Reading a nanobody interface on a carboxymuconolactone decarboxylase family protein

An isoleucine near the end of a helix stands out on this target, a carboxymuconolactone decarboxylase family protein from Paraburkholderia bannensis. Side chains from the starting nanobody's CDR1, CDR3 and framework all gather around it. The structures and outcomes described here are computed predictions, judged at the interface, and none is a measurement.

The target sequence is MQISRMDAGSALISSLYGSSYQDALERLGEIAPHFRDLIVEVIAGTVYTRAQLDQRSRELVAIASLATLGHALPQLKVHVAGALALGWTRSEIVEVLTQVAMHAGFPAARNAIMAAAEVFEAQQILDHKVPQ

The starting nanobody, 118 residues long, is EVQLVESGGGLVQPGGSLRLSCAASDYLSNLLVIGWYRQAPGKGREFVAAILDELISYYADSVKGRFTISRDNSKNTVYLQMNSLRAEDTAVYYCAARRRGGGSKLYWGQGTQVTVSS

Here is the predicted structure of the unmutated complex.
Amino acid sequence: MQISRMDAGSALISSLYGSSYQDALERLGEIAPHFRDLIVEVIAGTVYTRAQLDQRSRELVAIASLATLGHALPQLKVHVAGALALGWTRSEIVEVLTQVAMHAGFPAARNAIMAAAEVFEAQQILDHKVPQ
Amino acid sequence: EVQLVESGGGLVQPGGSLRLSCAASDYLSNLLVIGWYRQAPGKGREFVAAILDELISYYADSVKGRFTISRDNSKNTVYLQMNSLRAEDTAVYYCAARRRGGGSKLYWGQGTQVTVSS
Repeated sequence: MQISRMDAGSALISSLYGSSYQDALERLGEIAPHFRDLIVEVIAGTVYTRAQLDQRSRELVAIASLATLGHALPQLKVHVAGALALGWTRSEIVEVLTQVAMHAGFPAARNAIMAAAEVFEAQQILDHKVPQ
Repeated sequence: EVQLVESGGGLVQPGGSLRLSCAASDYLSNLLVIGWYRQAPGKGREFVAAILDELISYYADSVKGRFTISRDNSKNTVYLQMNSLRAEDTAVYYCAARRRGGGSKLYWGQGTQVTVSS
């Protein structure tokens, strides 16, 4: 069965990032539909579906590059959440961000680690449901 | 201190829908995470759904696909849209939030009753 890049991208985003990210893309699409479509079709539907690198590895690349930018912490947190969902541990994610300091400097790496910690803390709230 | 006020609970037939609201006394941007828990009679409080910032949502497996969490920053309000309701969804639903930079303390609302019965 052949599916479009739009359909492939939408399926990947839904499976990794959930309804809040989809809602944010819809809000973006109300203002700039062509840009929302580029995100879905090109990044998610074309690049992320290539077999040369698996999804787990692609999340680490995203985390490292967004941490290096320094001003994309909201998007960094999305990819940290995705990395956790794909089985990366908190310590492995922190190790990636620690390595970022080598090329992007300690302030960028520190800010990225603190942003990742917000995602880790949110998961602790989910763990609250286990005890009665 | 953050005050949370739930509304929108009620009695509904199986298969029906309800939308719960949680109004926060602080800007949502000052909250790290905000979400919903529920407690059925004789049971512990269990997680339902939560939203971190605007981009990251979490759902309990029992509600995934049926419930949707969203937020409206201009109204300092978080919503839980509950579709395809079942008898086992009957519970008091509580809004809960953690303040950004405030440690592990959770703030809780008073709860709103949702009853699903035929």

Numbering runs sequentially along each chain, with no antibody scheme applied. The isoleucine is the target's Ile125, on a helix that also presents Glu118, Ala122 and Leu126. The nanobody's CDR2 reaches from there across the target's Lys77 and Val78 to Ser20 and Arg27. Every swap is made in the nanobody, and each mutant is compared with the template, meaning the best design so far.

What does E54P do in CDR2? The mutant is inferior by the score, so the template stays. Glu54 forms a salt bridge with the target's Arg27, whereas proline only grazes Arg27 and Ser20. The binder's Ile51 also loses its contact with that serine. Proline removes a charge, but it also removes a backbone NH and restricts the loop's shape, so the cost may come from the backbone.

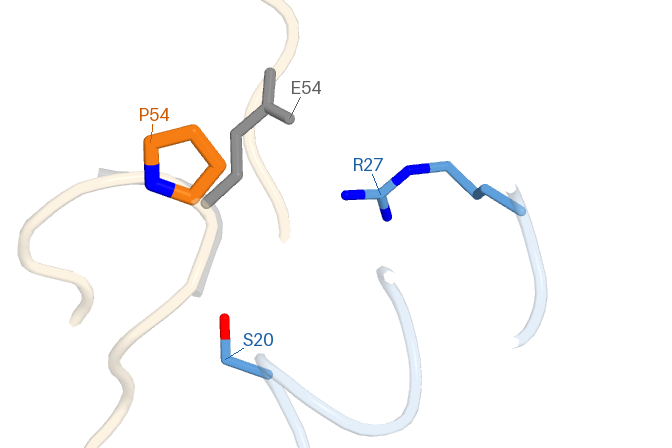
The E54P swap beside the target's Ser20 and Arg27, with the old side chain in gray, the new one in orange and target residues in blue. These views use one predicted model apiece and draw its polar contacts as dashes; only those that persist from model to model count as bonds in the text.

How do V33M and S57T fare together? They come out about level with the template, and neither is kept. In CDR1, Val33 touches the target's Ile125, and the longer methionine reaches Ala122 and Leu126 too. In CDR2, Thr57 still hydrogen-bonds with the target's Ser20 but lacks the bond Ser57 makes to Ser19. Meanwhile the framework's Tyr37 loses its hydrogen bond to the backbone of Ile125. Gains and losses may cancel, though the paired swaps cannot be judged separately.

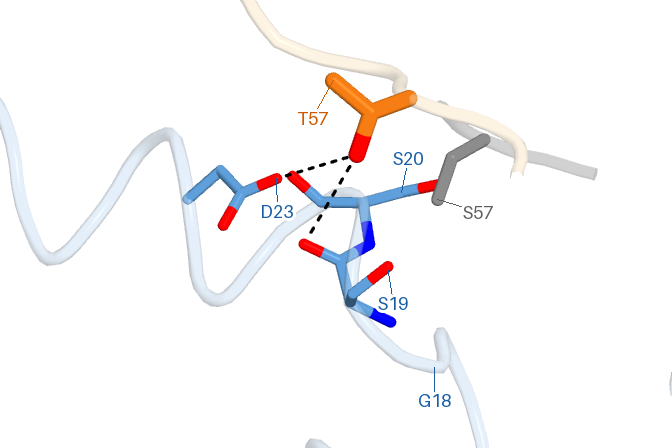
The S57T swap with the target's Gly18, Ser19, Ser20 and Asp23.

What about V33L alone? The score hardly moves, and Val33 remains. Like methionine, leucine extends the contact from the target's Ile125 to Ala122 and Leu126. Again the binder's Tyr37 gives up its bond to the Ile125 backbone, and Ser57 loses a bond to the target's Ser20. Extra bulk here seems to cover more hydrophobic surface at the price of unsettling other contacts.

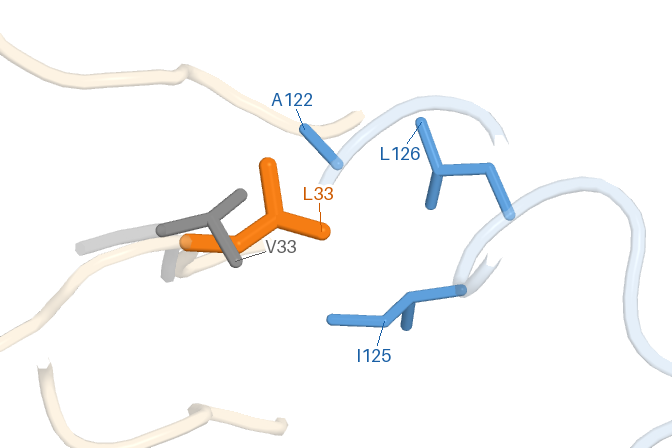
The V33L swap with the target's Ala122, Ile125 and Leu126.

What happens when E54Y is combined with L55G? This mutant is inferior by the score and is set aside. In the template, Glu54 pairs with the target's Arg27, while Leu55 lies against Tyr21, Pro74 and Val78 and makes a backbone hydrogen bond with Tyr21. The mutant's placement is too uncertain for new contacts to be read. Glycine may leave a hollow and loosen the loop, or tyrosine may fit poorly, and either could be responsible.

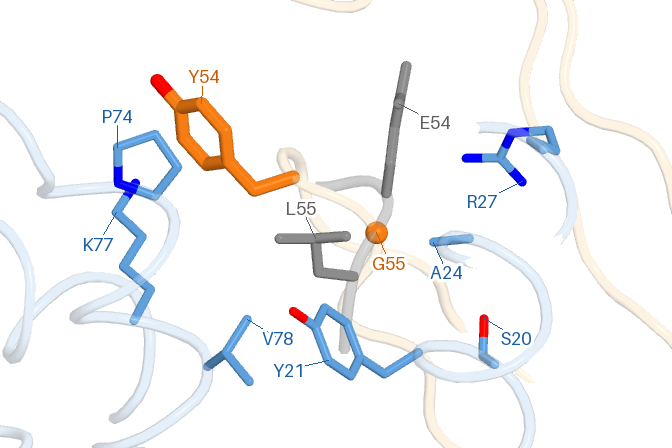
The E54Y and L55G swaps with the target's Ser20, Tyr21, Ala24, Arg27, Pro74, Lys77 and Val78.

Where does L55T leave the design? It is roughly even by the score, so the template keeps leucine. The smaller, more polar threonine still meets the target's Tyr21, but loses the backbone bond and the contacts with Pro74 and Val78. Elsewhere, the binder's Ala50 gains contact with the target's Ile125, Tyr58 with Gln123, and Arg98 with the backbone of Glu121. Those additions may offset the thinner packing.

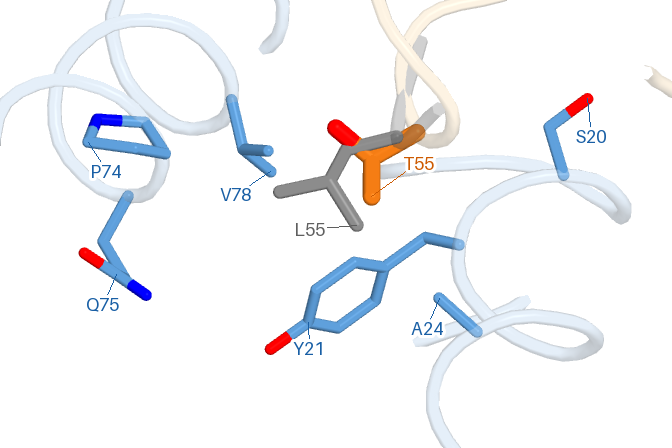
The L55T swap with the target's Ser20, Tyr21, Ala24, Pro74, Gln75 and Val78.

What is the effect of Y58S, further along CDR2? There is no clear difference by the score, and the swap is not adopted. Tyr58 rests on the target's Ala122 and Leu126. Serine lets go of Ala122, but stays against Leu126 and hydrogen-bonds to its backbone. The framework shifts its contacts too, with Tyr37 reaching the target's Pro131 and Phe47 moving from Leu126 to His128. A small polar residue can apparently stand in for the ring when its surroundings adjust.

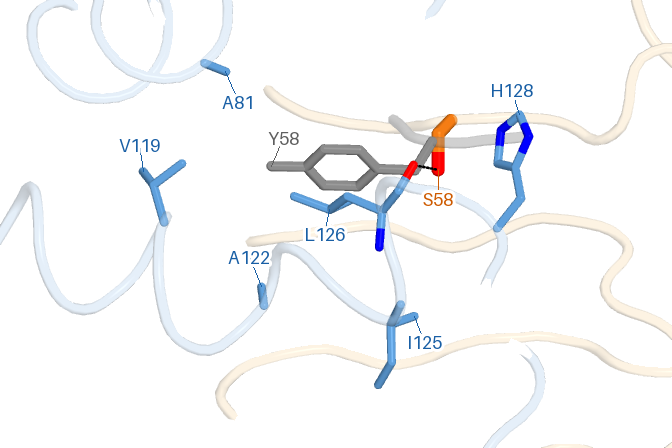
The Y58S swap with the target's Ala81, Val119, Ala122, Ile125, Leu126 and His128.

How does L52M compare, also in CDR2? It is superior by the score and becomes the template. Leu52 sits against the target's Val119 and Ala122, and methionine holds both while reaching Glu118. Along the same helix, the binder's Leu32 gains Ala122, Ala50 gains Ile125, and Arg98 bonds to the backbone of Glu121. A flexible, unbranched hydrophobic chain probably follows this surface more closely than leucine does, helping its neighbors settle.

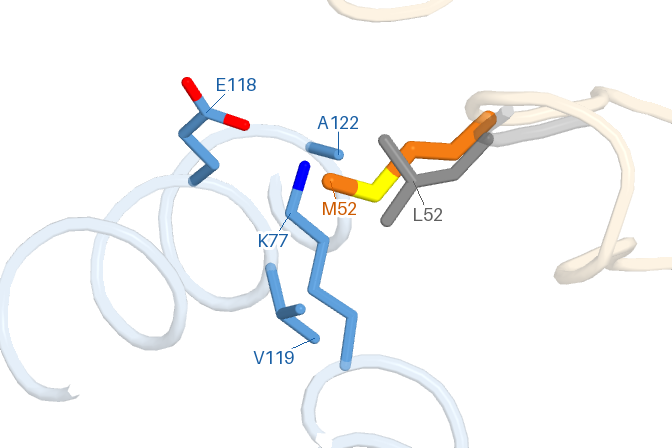
The L52M swap with the target's Lys77, Glu118, Val119 and Ala122.

What comes of R98L in CDR3? By the score this mutant is superior, and it takes over as the template, carrying Met52 along. Arg98 hydrogen-bonds to the target's Gln124 and the backbone of Glu121. Leucine makes neither bond and only brushes those residues, Ala122 and Ile125, while the binder's Tyr37 gains a bond to the backbone of the target's His128. The direct contacts do not explain the gain. One possibility is that a compact, neutral side chain is easier to accommodate beside Ile125 than a long charged one that must shed water.

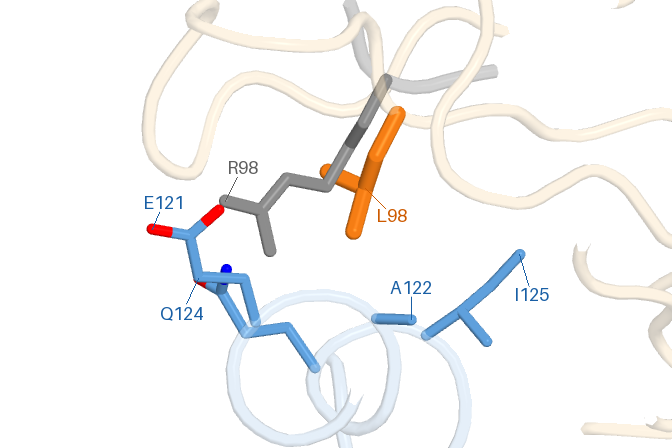
The R98L swap with the target's Glu121, Ala122, Gln124 and Ile125.

How does the design respond to D53G in CDR2? It is far inferior by the score, and Asp53 stays. The aspartate forms a salt bridge with the target's Lys77, although it also lies near the like-charged Glu118. Glycine has no lasting contact with the target. Further off, the binder's Val33 slips from Ile125 to Leu126, and Tyr37 loses its bonds to the backbones of Ile125 and His128. The drop may therefore reflect a wider shift of the interface in this template, beyond the missing charge pair.

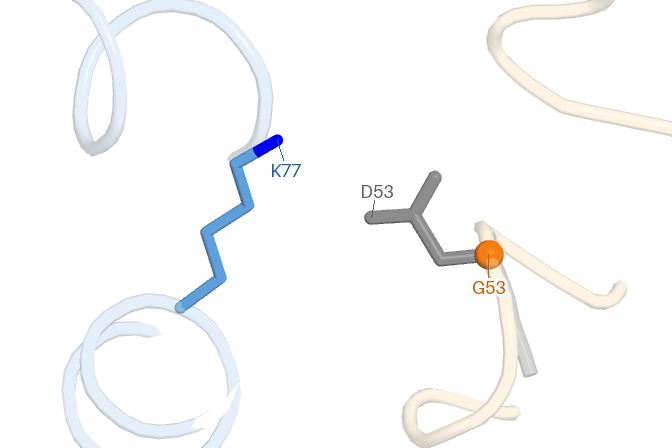
The D53G swap with the target's Lys77.

What difference does I51N make? Practically none by the score, so the template is unchanged. Ile51 in CDR2 leans on the target's Ser20, and asparagine replaces that contact with a hydrogen bond to the same residue. A small polar partner like serine can plausibly accept either kind of neighbor.

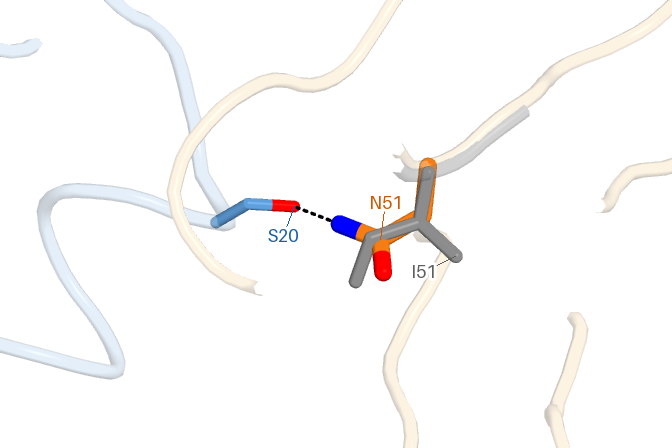
The I51N swap with the target's Ser20.

And how does Y58I turn out? The mutant is inferior by the score and is dropped. Tyrosine and isoleucine both contact the target's Leu126, but the pose changes around them. The binder's Leu55 gains the target's Gln75, and Ser57 gains bonds to Ser20 and Asp23. At the other end, Tyr37 loses its bonds to the Ile125 and His128 backbones, and Phe47 leaves Ile125. Since serine was tolerated earlier, losing the ring seems an insufficient explanation, and isoleucine's branched shape may be what shifts the framework.

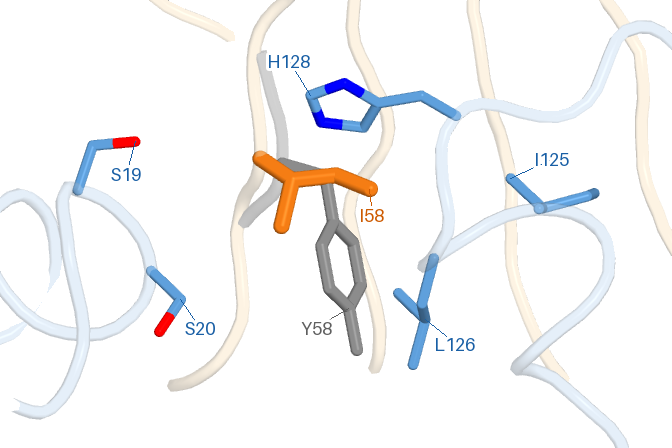
The Y58I swap, with the old binder laid onto the new pose, beside the target's Ser19, Ser20, Ile125, Leu126 and His128.

What follows from E54D? The result is comparable by the score, and Glu54 is retained. Aspartate keeps the negative charge but is one carbon shorter, so the salt bridge with the target's Arg27 gives way to faint contact with Arg27 and Ser20. The bridge itself thus appears dispensable. Proline's earlier cost more likely came from its backbone constraint or from removing the charge altogether.

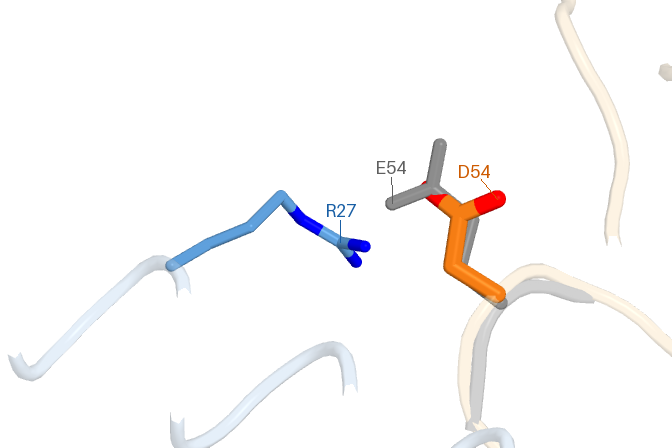
The E54D swap with the target's Arg27.

How does I51V measure up? It scores much like the template and is not carried forward. The shorter valine scarcely reaches the target's Ser20, which isoleucine rests against, and the backbone of the binder's Ile69 picks up a hydrogen bond to the target's Ser19. Together with the asparagine result, this suggests that position 51 has little say in the interface.

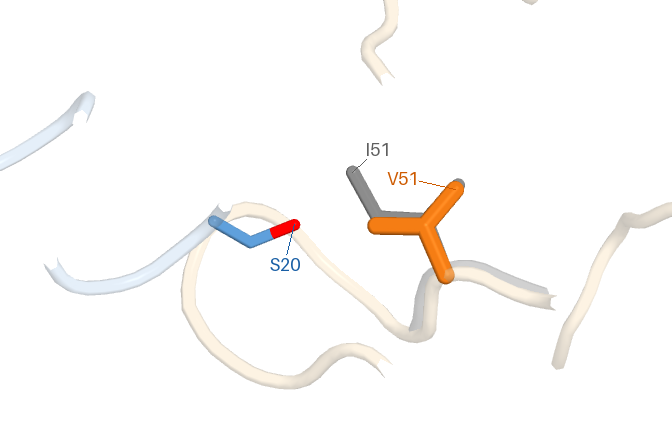
The I51V swap with the target's Ser20.

What do Y58W and Y59T do as a pair? The mutant is superior by the score, and both swaps enter the template. Tryptophan offers the target's Leu126 a broader ring than tyrosine does. Tyr59 touches and hydrogen-bonds to the target's Ser19, whereas threonine has no persistent contact. The backbones of the binder's Leu55, Ile56 and Ser57 now bond to the target's Ser20, though Ile56 loses Ala81. The loop seems to seat more closely around Ser20, but neither swap can be credited alone.

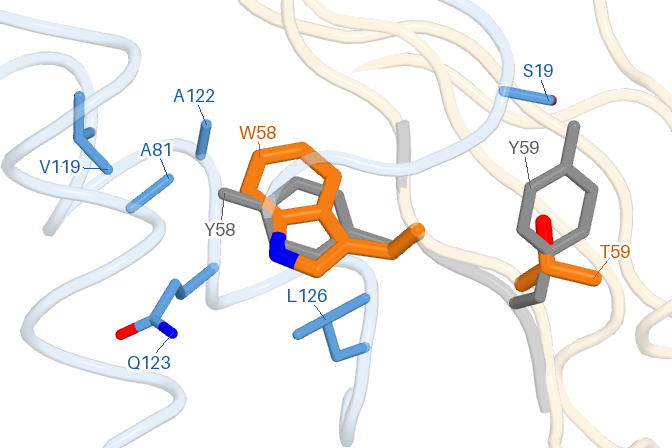
The Y58W and Y59T swaps with the target's Ser19, Ala81, Val119, Ala122, Gln123 and Leu126.

What happens when D53G is made in this template alongside K105R? The two designs are about equal by the score, so neither swap is taken up. Gly53 again forfeits the salt bridge with the target's Lys77, and the new backbone bonds from the binder's residues 55 to 57 to Ser20 disappear. Neither lysine nor arginine at CDR3 position 105 keeps in touch with the target. This time Tyr37 holds its bonds, which may be why the earlier large drop does not recur. Whether that is owed to the newer template or to K105R is unresolved.

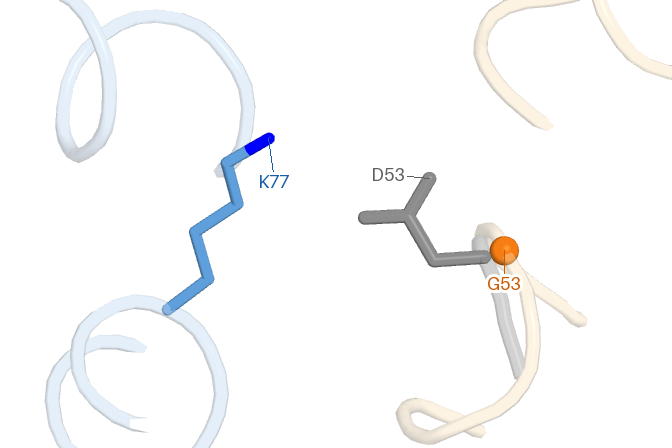
The D53G swap with the target's Lys77.

The best design overall carries L52M, R98L, Y58W and Y59T. It is far superior to the start by the score, and its interface is predicted with confidence.

Its sequence is EVQLVESGGGLVQPGGSLRLSCAASDYLSNLLVIGWYRQAPGKGREFVAAIMDELISWTADSVKGRFTISRDNSKNTVYLQMNSLRAEDTAVYYCAALRRGGGSKLYWGQGTQVTVSS

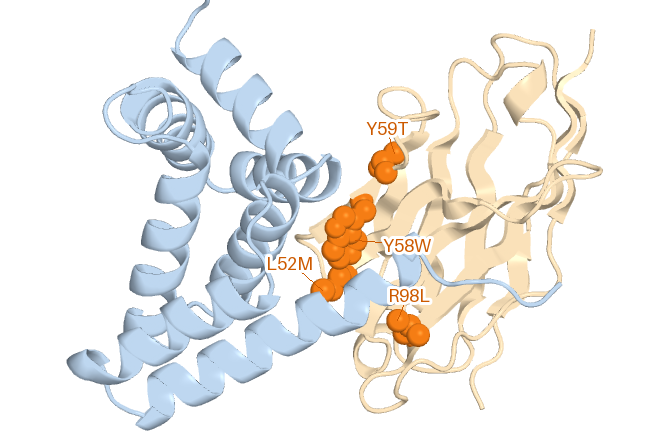
The whole final complex, with the target in pale blue, the binder in pale orange and the side chains that differ from the start as orange spheres.

So what does this target want from a binder? The predictions favor hydrophobic cover along its helix from Glu118 to Leu126, supplied by the binder's Leu32, Val33, Phe47, Ala50 and Leu106, with flexible methionine at 52 and leucine in place of arginine at 98. They favor Trp58 on the target's Leu126, at least when paired with Thr59. The framework's Tyr37 is best kept within bonding reach of the Ile125 and His128 backbones, since losing both bonds accompanies inferior scores.

Across the rest of the site, the favored design sets the binder's Leu55 and Ile56 against the target's Val78 and its neighbors, with the CDR2 backbone bonded to Ser20. It matches charges through Asp53 with the target's Lys77, Glu54 with Arg27 and Arg100 with Glu118, although the Arg27 bridge looks optional. Binder position 51 is permissive, threonine is tolerated at 55, and extra bulk at 33 brings no predicted gain. The predictions argue against proline at 54, Tyr54 combined with Gly55, and isoleucine at 58, and they mark glycine at 53 as a risk that depends on the surrounding sequence.